Substitutions in a minibinder against an Aspergillus poly A polymerase head domain-containing protein

Target sequence: MDPDNAMLRLIQDFVELLRDTPDFRGIAGYDQAQCVIVGGAAVRCYVKHRTVGDNFDIAVSPPDIAPRIKEKLSTMPYFGLQRDQLYWATTYGSIRIGIIPTDLFPDIPGNLQPIGSLDPCDLPFLPLAQLIQFKAHVCGMRSEEQNARDADDVQRLLKLFSGQSYRRRLSDRQWASLQLAKPSLKRSKPGYDWDAAI

Starting binder, 89 residues: GSDKFLDSEEVFDRLRVLDNLVKLLEKKIKILDKDDEEKVIKELKEEIEKKFGENKELVENLKRKATDVVKVIFKELKEKDDDDDDDDD

Structure prediction before any mutation:
């Protein structure tokens, strides 16, 4: 359990960095900027056995601020870019960080919190229904291994809704995202009965 | 990176491609005919090739995803017609 908390500690340190480092305040509109944790780290919040690996992602609003944050970070000690991928050299190894503009999501992310008021002890994570939608959305668009993990994430996250009532927990738009993704989910996790599940 | 869950810029670009696909289909769905499915797929594949042609694995995965999405949408359109029309010869 404690070794599995290294990524959580890194995310806490990272949000403190975003909140407290004066260099970011030079970005126009930074005082209005909001973020939420997404991707595999958000899945780990809901699914205890899900490994996070060596990366985490945050979504940033407004969308135009996301690349400004990435640019500022890339000039800071222990951060850098390789082929436009942001990396962070930490005591636990090299960590890839995604700074995702919120206009890339199918719907505006929930749980966005002002960066200036972030509490590292109460990190904001993408709501469960939107995380399912996001994972279904990207499934089929990545490597075979990543697509398999995306489909596995969708299955495990859906199981967190009790019984067969999860349809009611999803908006019509979120449900439509699952239907659009069903062929990719079947290809990526072929042993699971997606027709029964969604 | 085939053995790690990467958050590379490729994920972000892939999200934008899929969002554009959905927006295109939403705009066209009211005027689409069943025969338009192949045309829509062809146009989307050409757009994907134009935007991402340097990364061959990415291009093929995106074309397949786009094809899947279009087929689901046209299947839903066909099922609505079948439900509303009980007398077909």

Nothing was measured in a lab, and every structure and effect described here is a computed prediction.

Mutant 1. S2->Q/L6->N/R64->W was made on the starting binder. In the binder's N-terminal loop, S2 grazed target E145, and L6 grazed target R96 and Q146. On helix 3, R64 lay against target R187 despite their shared positive charge. The modelled interface deteriorated sharply, and the starting binder remained the current lead. The mutant had no reliable placement on the target, so its contacts could not be read, and no single substitution could be blamed.

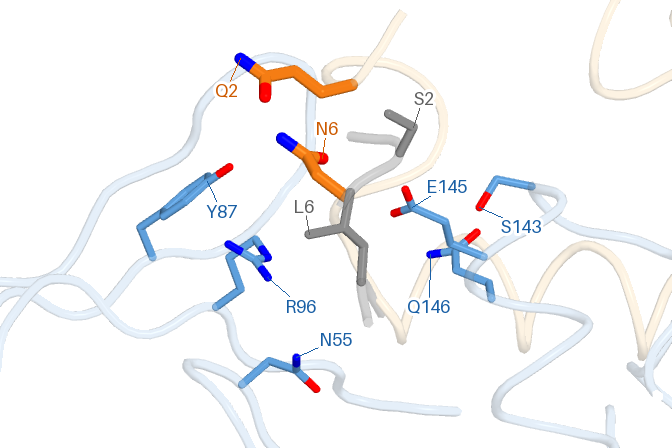
Binder S2->Q and L6->N overlaid on the earlier pose near target N55, R96, E145 and Q146, with old side chains gray, new ones orange and target residues blue. Each close-up shows one of several predicted models, with close polar atoms joined by dashes; some don't hold up in repeat predictions, and the text doesn't count them.

Mutant 2. L6->F/L58->M/R64->E again replaced the binder's L6 and R64, along with L58 on helix 3, which only brushed target M141. The calculation strongly disfavored the combination, and it was dropped. Once more no trustworthy pose emerged. A glutamate facing target R187 might have been expected to help, but any such benefit could not be separated from the other two substitutions.

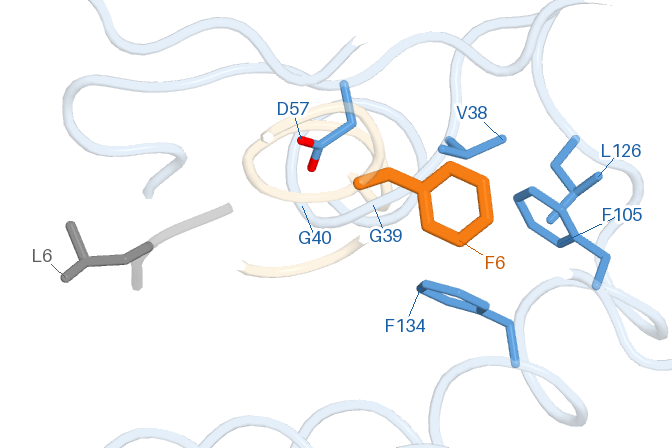
Binder L6->F overlaid on the earlier pose, near target G39, G40, D57, F105 and F134.

Mutant 3. S8->D altered a binder loop residue whose backbone was hydrogen bonded to target Q85. Computed binding went up, and this mutant became the current lead. D8 formed salt bridges with target R96 and R142, although it also came close to the negative target D57. Elsewhere, binder V11 gained packing against target V138, and binder E9 no longer sat near the like-charged target D84. Binder L15 and L18 lost contact with target F134 and M141, respectively. Pairing a carboxylate with two arginines probably outweighed those losses and the nearby repulsion.

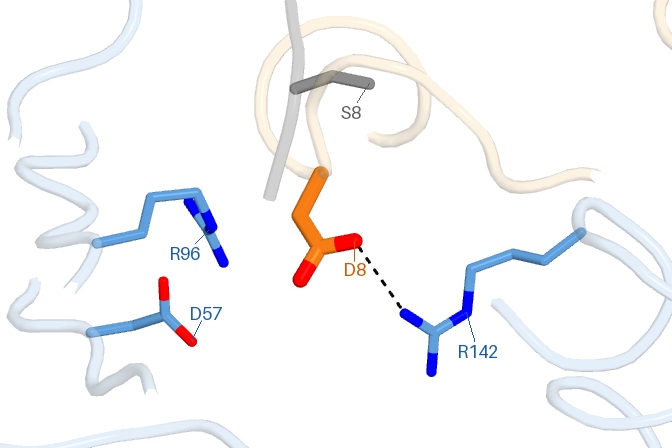
Binder S8->D with target D57, R96 and R142, the old binder overlaid on the new pose.

Mutant 4. K4->E/L6->V/V11->L was built on the D8 lead. In the binder loop, K4 made only marginal contact with target Q146, as did L6 with target Q85. On helix 1, V11 rested against target V138, M141 and R142. The set was predicted to be beneficial, and all three substitutions were carried forward. The pose shifted, and E4 formed a salt bridge with target R50, a hydrogen bond to the backbone of target G40, and another from its own backbone to target R142. It also packed against target G40 and N55, near the like-charged D57. V6 nestled against target N55, Q85 and R96 and made a backbone hydrogen bond to target D57, while L11 kept only the R142 contact. Binder D3 now engaged target R50, R142 and R149, and binder D8 moved away from target D57 and R142. The gain probably came from seating an acidic loop among target arginines, though no substitution was isolated.

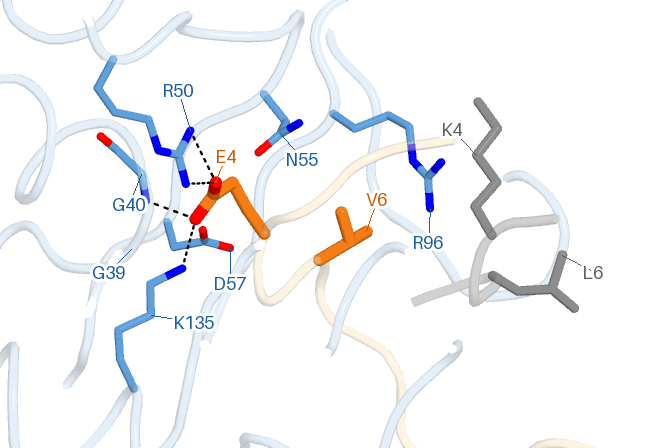
Binder K4->E and L6->V with target G40, R50, N55, D57 and R96, the old binder overlaid on the new pose.

Mutant 5. N61->A removed an amide on binder helix 3 that was hydrogen bonded to the backbone of target R142. The calculation disfavored it, so the current lead kept N61. A61 barely reached target G140 and M141. The binder loop also loosened, with D3 losing its hydrogen bond to target R142 and its packing on R149, and E4 losing its bond to target G40. Alanine has no side-chain group that can hydrogen bond, and the missing bond to the target loop was the likely cost.

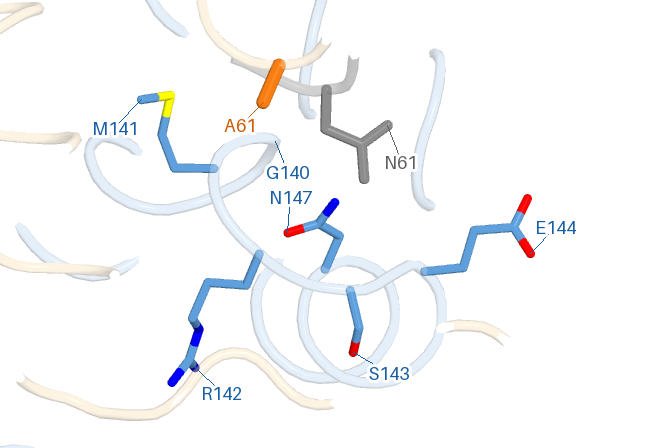
Binder N61->A beside target G140, M141, R142 and S143.

Mutant 6. V6->D put a charge on the binder loop where valine had packed against target N55, Q85 and R96 and bonded through its backbone to target D57. Computed binding fell steeply, and V6 was retained. In a shifted pose, D6 formed a salt bridge with target R142, but the valine's contacts were gone. Binder D3 and E4 lost the same contacts as in mutant 5. A salt bridge from binder D8 to target R96 and packing of binder L18 on target M141 did not compensate. This position seemed to suit a compact nonpolar side chain, even with arginines close by.

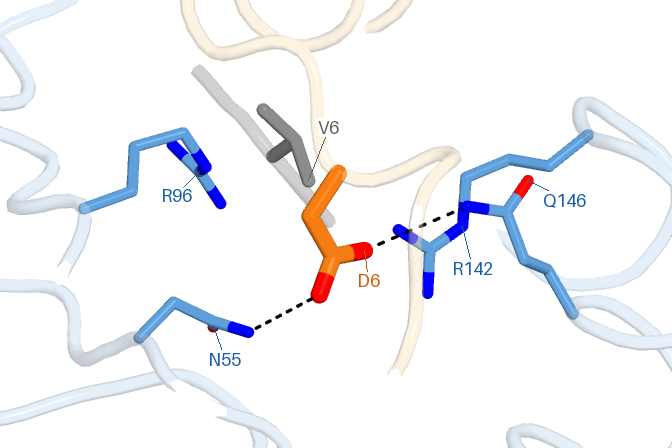
Binder V6->D with target N55, R96, R142 and Q146, the old binder overlaid on the new pose.

Mutant 7. D7->N/F12->S/R64->K touched three parts of the binder. In the loop, D7 had packed against target K70 and G98 and formed a salt bridge with K70. On helix 1, F12 had covered target I100, P101 and L104, and on helix 3, R64 had lain against target R187. The combination was predicted to be highly deleterious and was discarded. The pose moved, N7 and K64 held no stable contact, and S12 reached only target L104. Binder helix 1 picked up packing on target H137 and M141, but binder D3 let go of target R142 and R149. Losing both a salt bridge and a large hydrophobic side chain plausibly contributed, in unknown proportions.

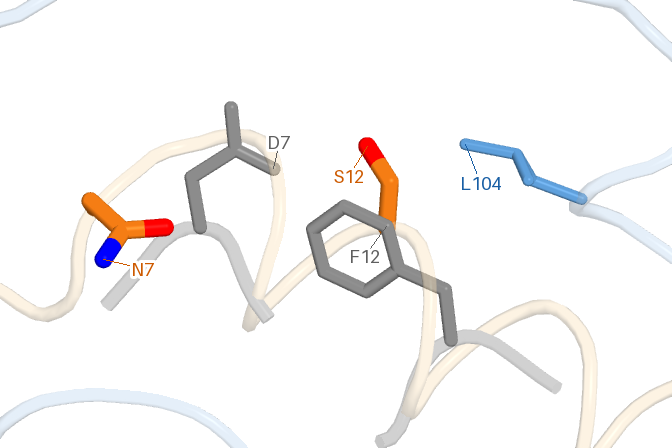
Binder D7->N and F12->S with target L104, the old binder overlaid on the new pose.

Mutant 8. D19->N neutralized a residue on binder helix 1 that had no lasting contact with the target. The modelled interface improved, and N19 joined the current lead. It was hydrogen bonded to the backbone of target D103 and L104, and also to target H137. Binder L18 regained packing on target M141 and binder E26 formed a salt bridge with target R173, while binder D7 lost contact with target G98. Asparagine is nearly the same shape as aspartate but can donate hydrogen bonds. That ability, along with removing a negative charge near target D103, probably explained the gain.

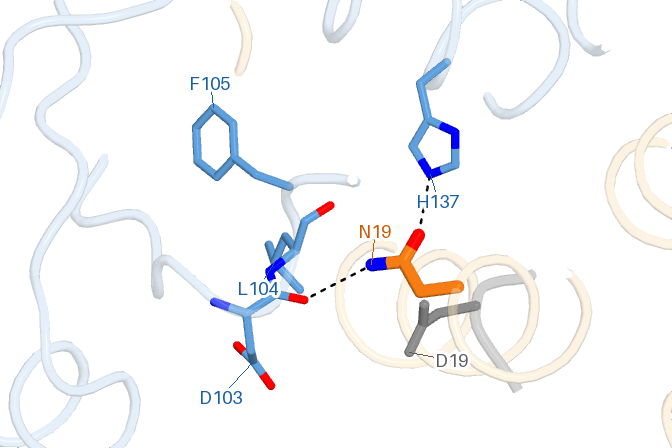
Binder D19->N with target D103, L104, F105 and H137.

Mutant 9. D35->P placed a proline in binder helix 2, at a position with no persistent target contact. Computed binding went down, and the N19 lead stood. P35 did not engage the target either, so contacts did not explain the result. Proline restricts the backbone and lacks an amide hydrogen, and it may have disturbed the binder's own helix.

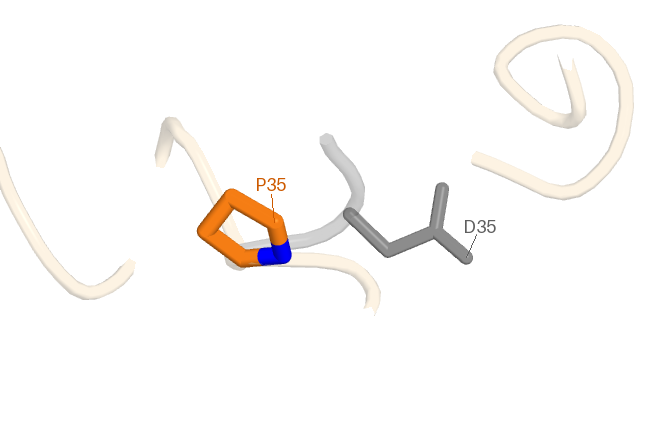
Binder D35->P, the old binder overlaid on the new pose, with no target residue near enough to draw.

Mutant 10. I73->L exchanged isomers on binder helix 3, where isoleucine leaned on target L180. The substitution was predicted to be neutral and was not kept. L73 made the same contact, suggesting that this hydrophobic spot accepted either branching pattern.

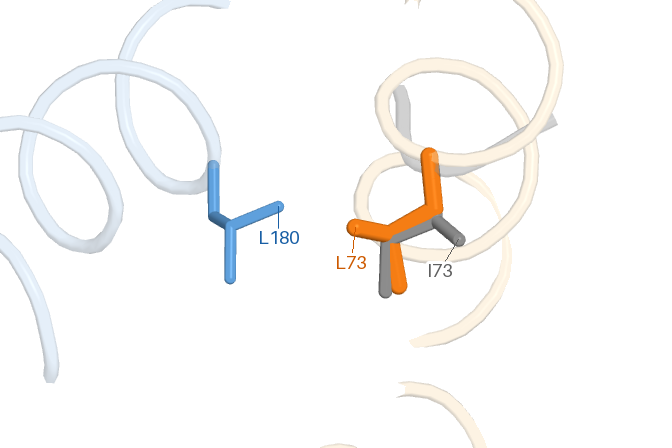
Binder I73->L beside target L180.

Mutant 11. N61->A/V69->I/K80->R combined three substitutions on binder helix 3. N61 had bonded to the backbone of target R142, V69 had packed against target L180, and K80 had no regular partner. The modelled interface deteriorated, leaving the current lead unchanged. A61 only skimmed target G140, I69 still met target L180, and R80 found no partner. Binder L58 also lost its packing on target R142. Because N61->A had been disfavored alone, its lost hydrogen bond was the most likely cause.

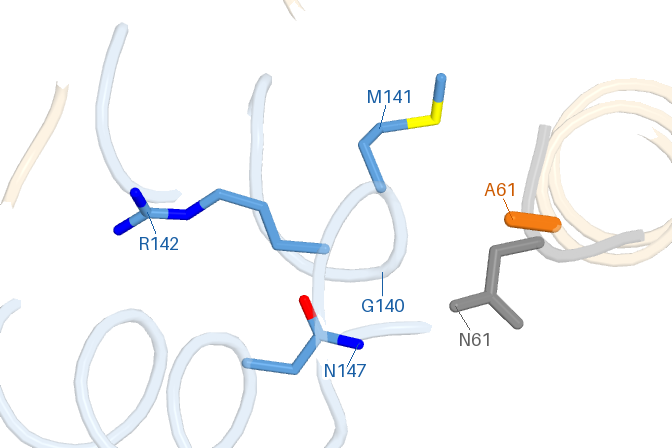
Binder N61->A with target G140, M141, R142 and N147.

Mutant 12. V69->I, now alone, added a carbon to a binder side chain resting on target L180. Computed binding was essentially unchanged, and the current lead kept valine. I69 packed against the same leucine, so the extra bulk appeared to be tolerated without helping. This strengthened the case against N61->A in mutant 11, although K80->R was never tested alone.

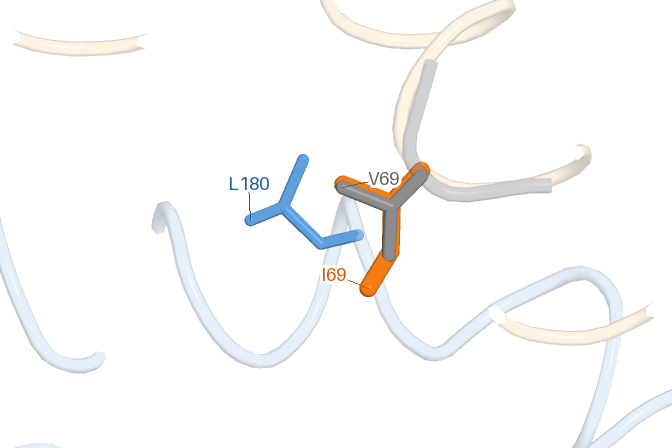
Binder V69->I beside target L180.

Mutant 13. F12->L removed the aromatic ring on binder helix 1 that spanned target I100, P101 and L104. It was predicted to be deleterious, and F12 stayed. L12 touched only target L104, as serine had in mutant 7. Binder R16 and N19 lost their bonds to target D103, and binder L62 came off target M141. New contacts from binder D7 to target G98 and I99, and from binder E57 to the backbone of target E144, did not make up the difference. Hydrophobicity alone seemed insufficient here, since the ring's reach was apparently needed to cover the patch.

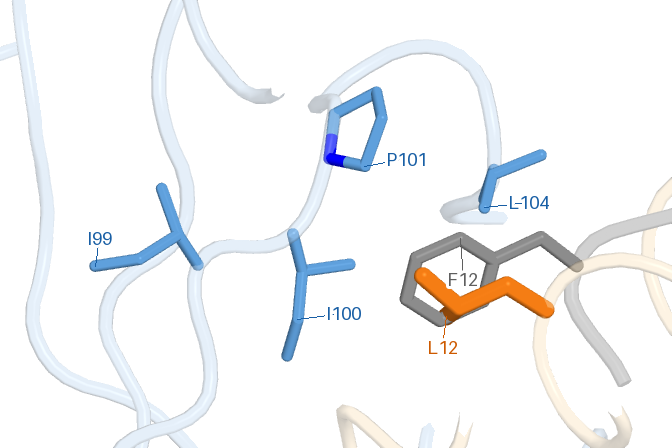
Binder F12->L with target I99, I100, P101 and L104.

Mutant 14. D3->Q replaced a binder loop aspartate that formed salt bridges with target R50 and R149, packed against R149 and lay near the like-charged target D153. The calculation disfavored the substitution, so D3 was retained. Q3 had no consistent contact. Binder E26 also lost its salt bridge with target R173, and binder E9 came near the like-charged target D84. Attraction to the two arginines was probably worth more than relief from D153.

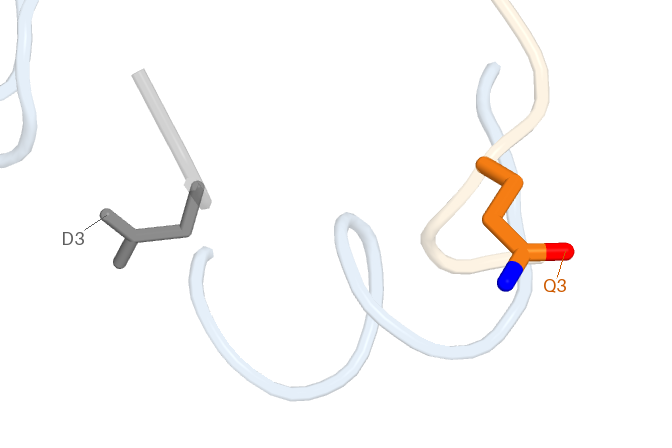
Binder D3->Q, the old binder overlaid on the new pose, with no target residue close enough to draw.

Mutant 15. G1->S added a side chain at the binder's N terminus, where glycine just grazed target E145. The modelled interface was about the same, and the substitution was not adopted. S1 only brushed target R96 and E145, probably too lightly to matter.

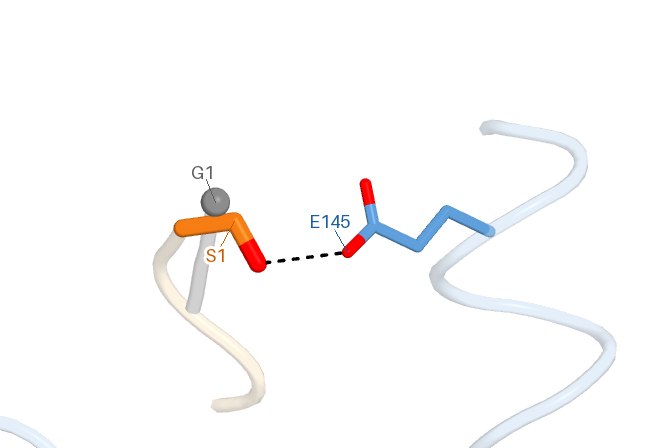
Binder G1->S near target E145.

The best design was mutant 8, which carried K4->E/L6->V/S8->D/V11->L/D19->N relative to the start. Its predicted binding was far better than that of the starting binder, and its interface was modelled with confidence.

Final binder: GSDEFVDDEELFDRLRVLNNLVKLLEKKIKILDKDDEEKVIKELKEEIEKKFGENKELVENLKRKATDVVKVIFKELKEKDDDDDDDDD

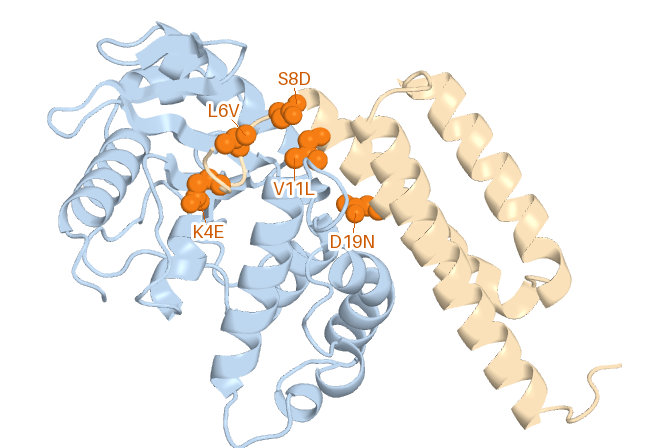
The whole final complex, with the target pale blue, the binder pale orange and the side chains that differ from the start as orange spheres.

Overall, the predictions favored a binder that engaged this target through three segments. The first was an N-terminal loop with acids at specific positions. Binder D3 paired with target R50 and R149, and E4, introduced as part of a set, with R50. Binder F5 packed against target F134 and V138. Aspartate was favored over serine at position 8 and valine strongly over aspartate at position 6, although neither position figured among the final model's main contacts.

On binder helix 1, the calculation preferred a large aromatic at position 12 over target I100, P101 and L104, and a neutral amide at position 19 beside target D103, L104 and H137. Binder L15 and L18 added hydrophobic packing around target M141, while R16 and E26 formed salt bridges with target D103 and R173.

On binder helix 3, the predictions favored a hydrogen-bonding asparagine at position 61, facing the backbone of target R142. Binder K65 bonded to the backbone of target A136, H137 and C139, and D68 paired with target R187. Aliphatic side chains at positions 69, 72 and 73 covered target L180, with conservative swaps tolerated at 69 and 73.

The predictions argued against neutralizing binder D3, placing an acid at position 6 or 19, shrinking F12, trimming N61 to alanine, or putting proline at position 35. Every mutant that replaced binder R64 fared far worse, but each carried other substitutions, so keeping that arginine was only the cautious choice.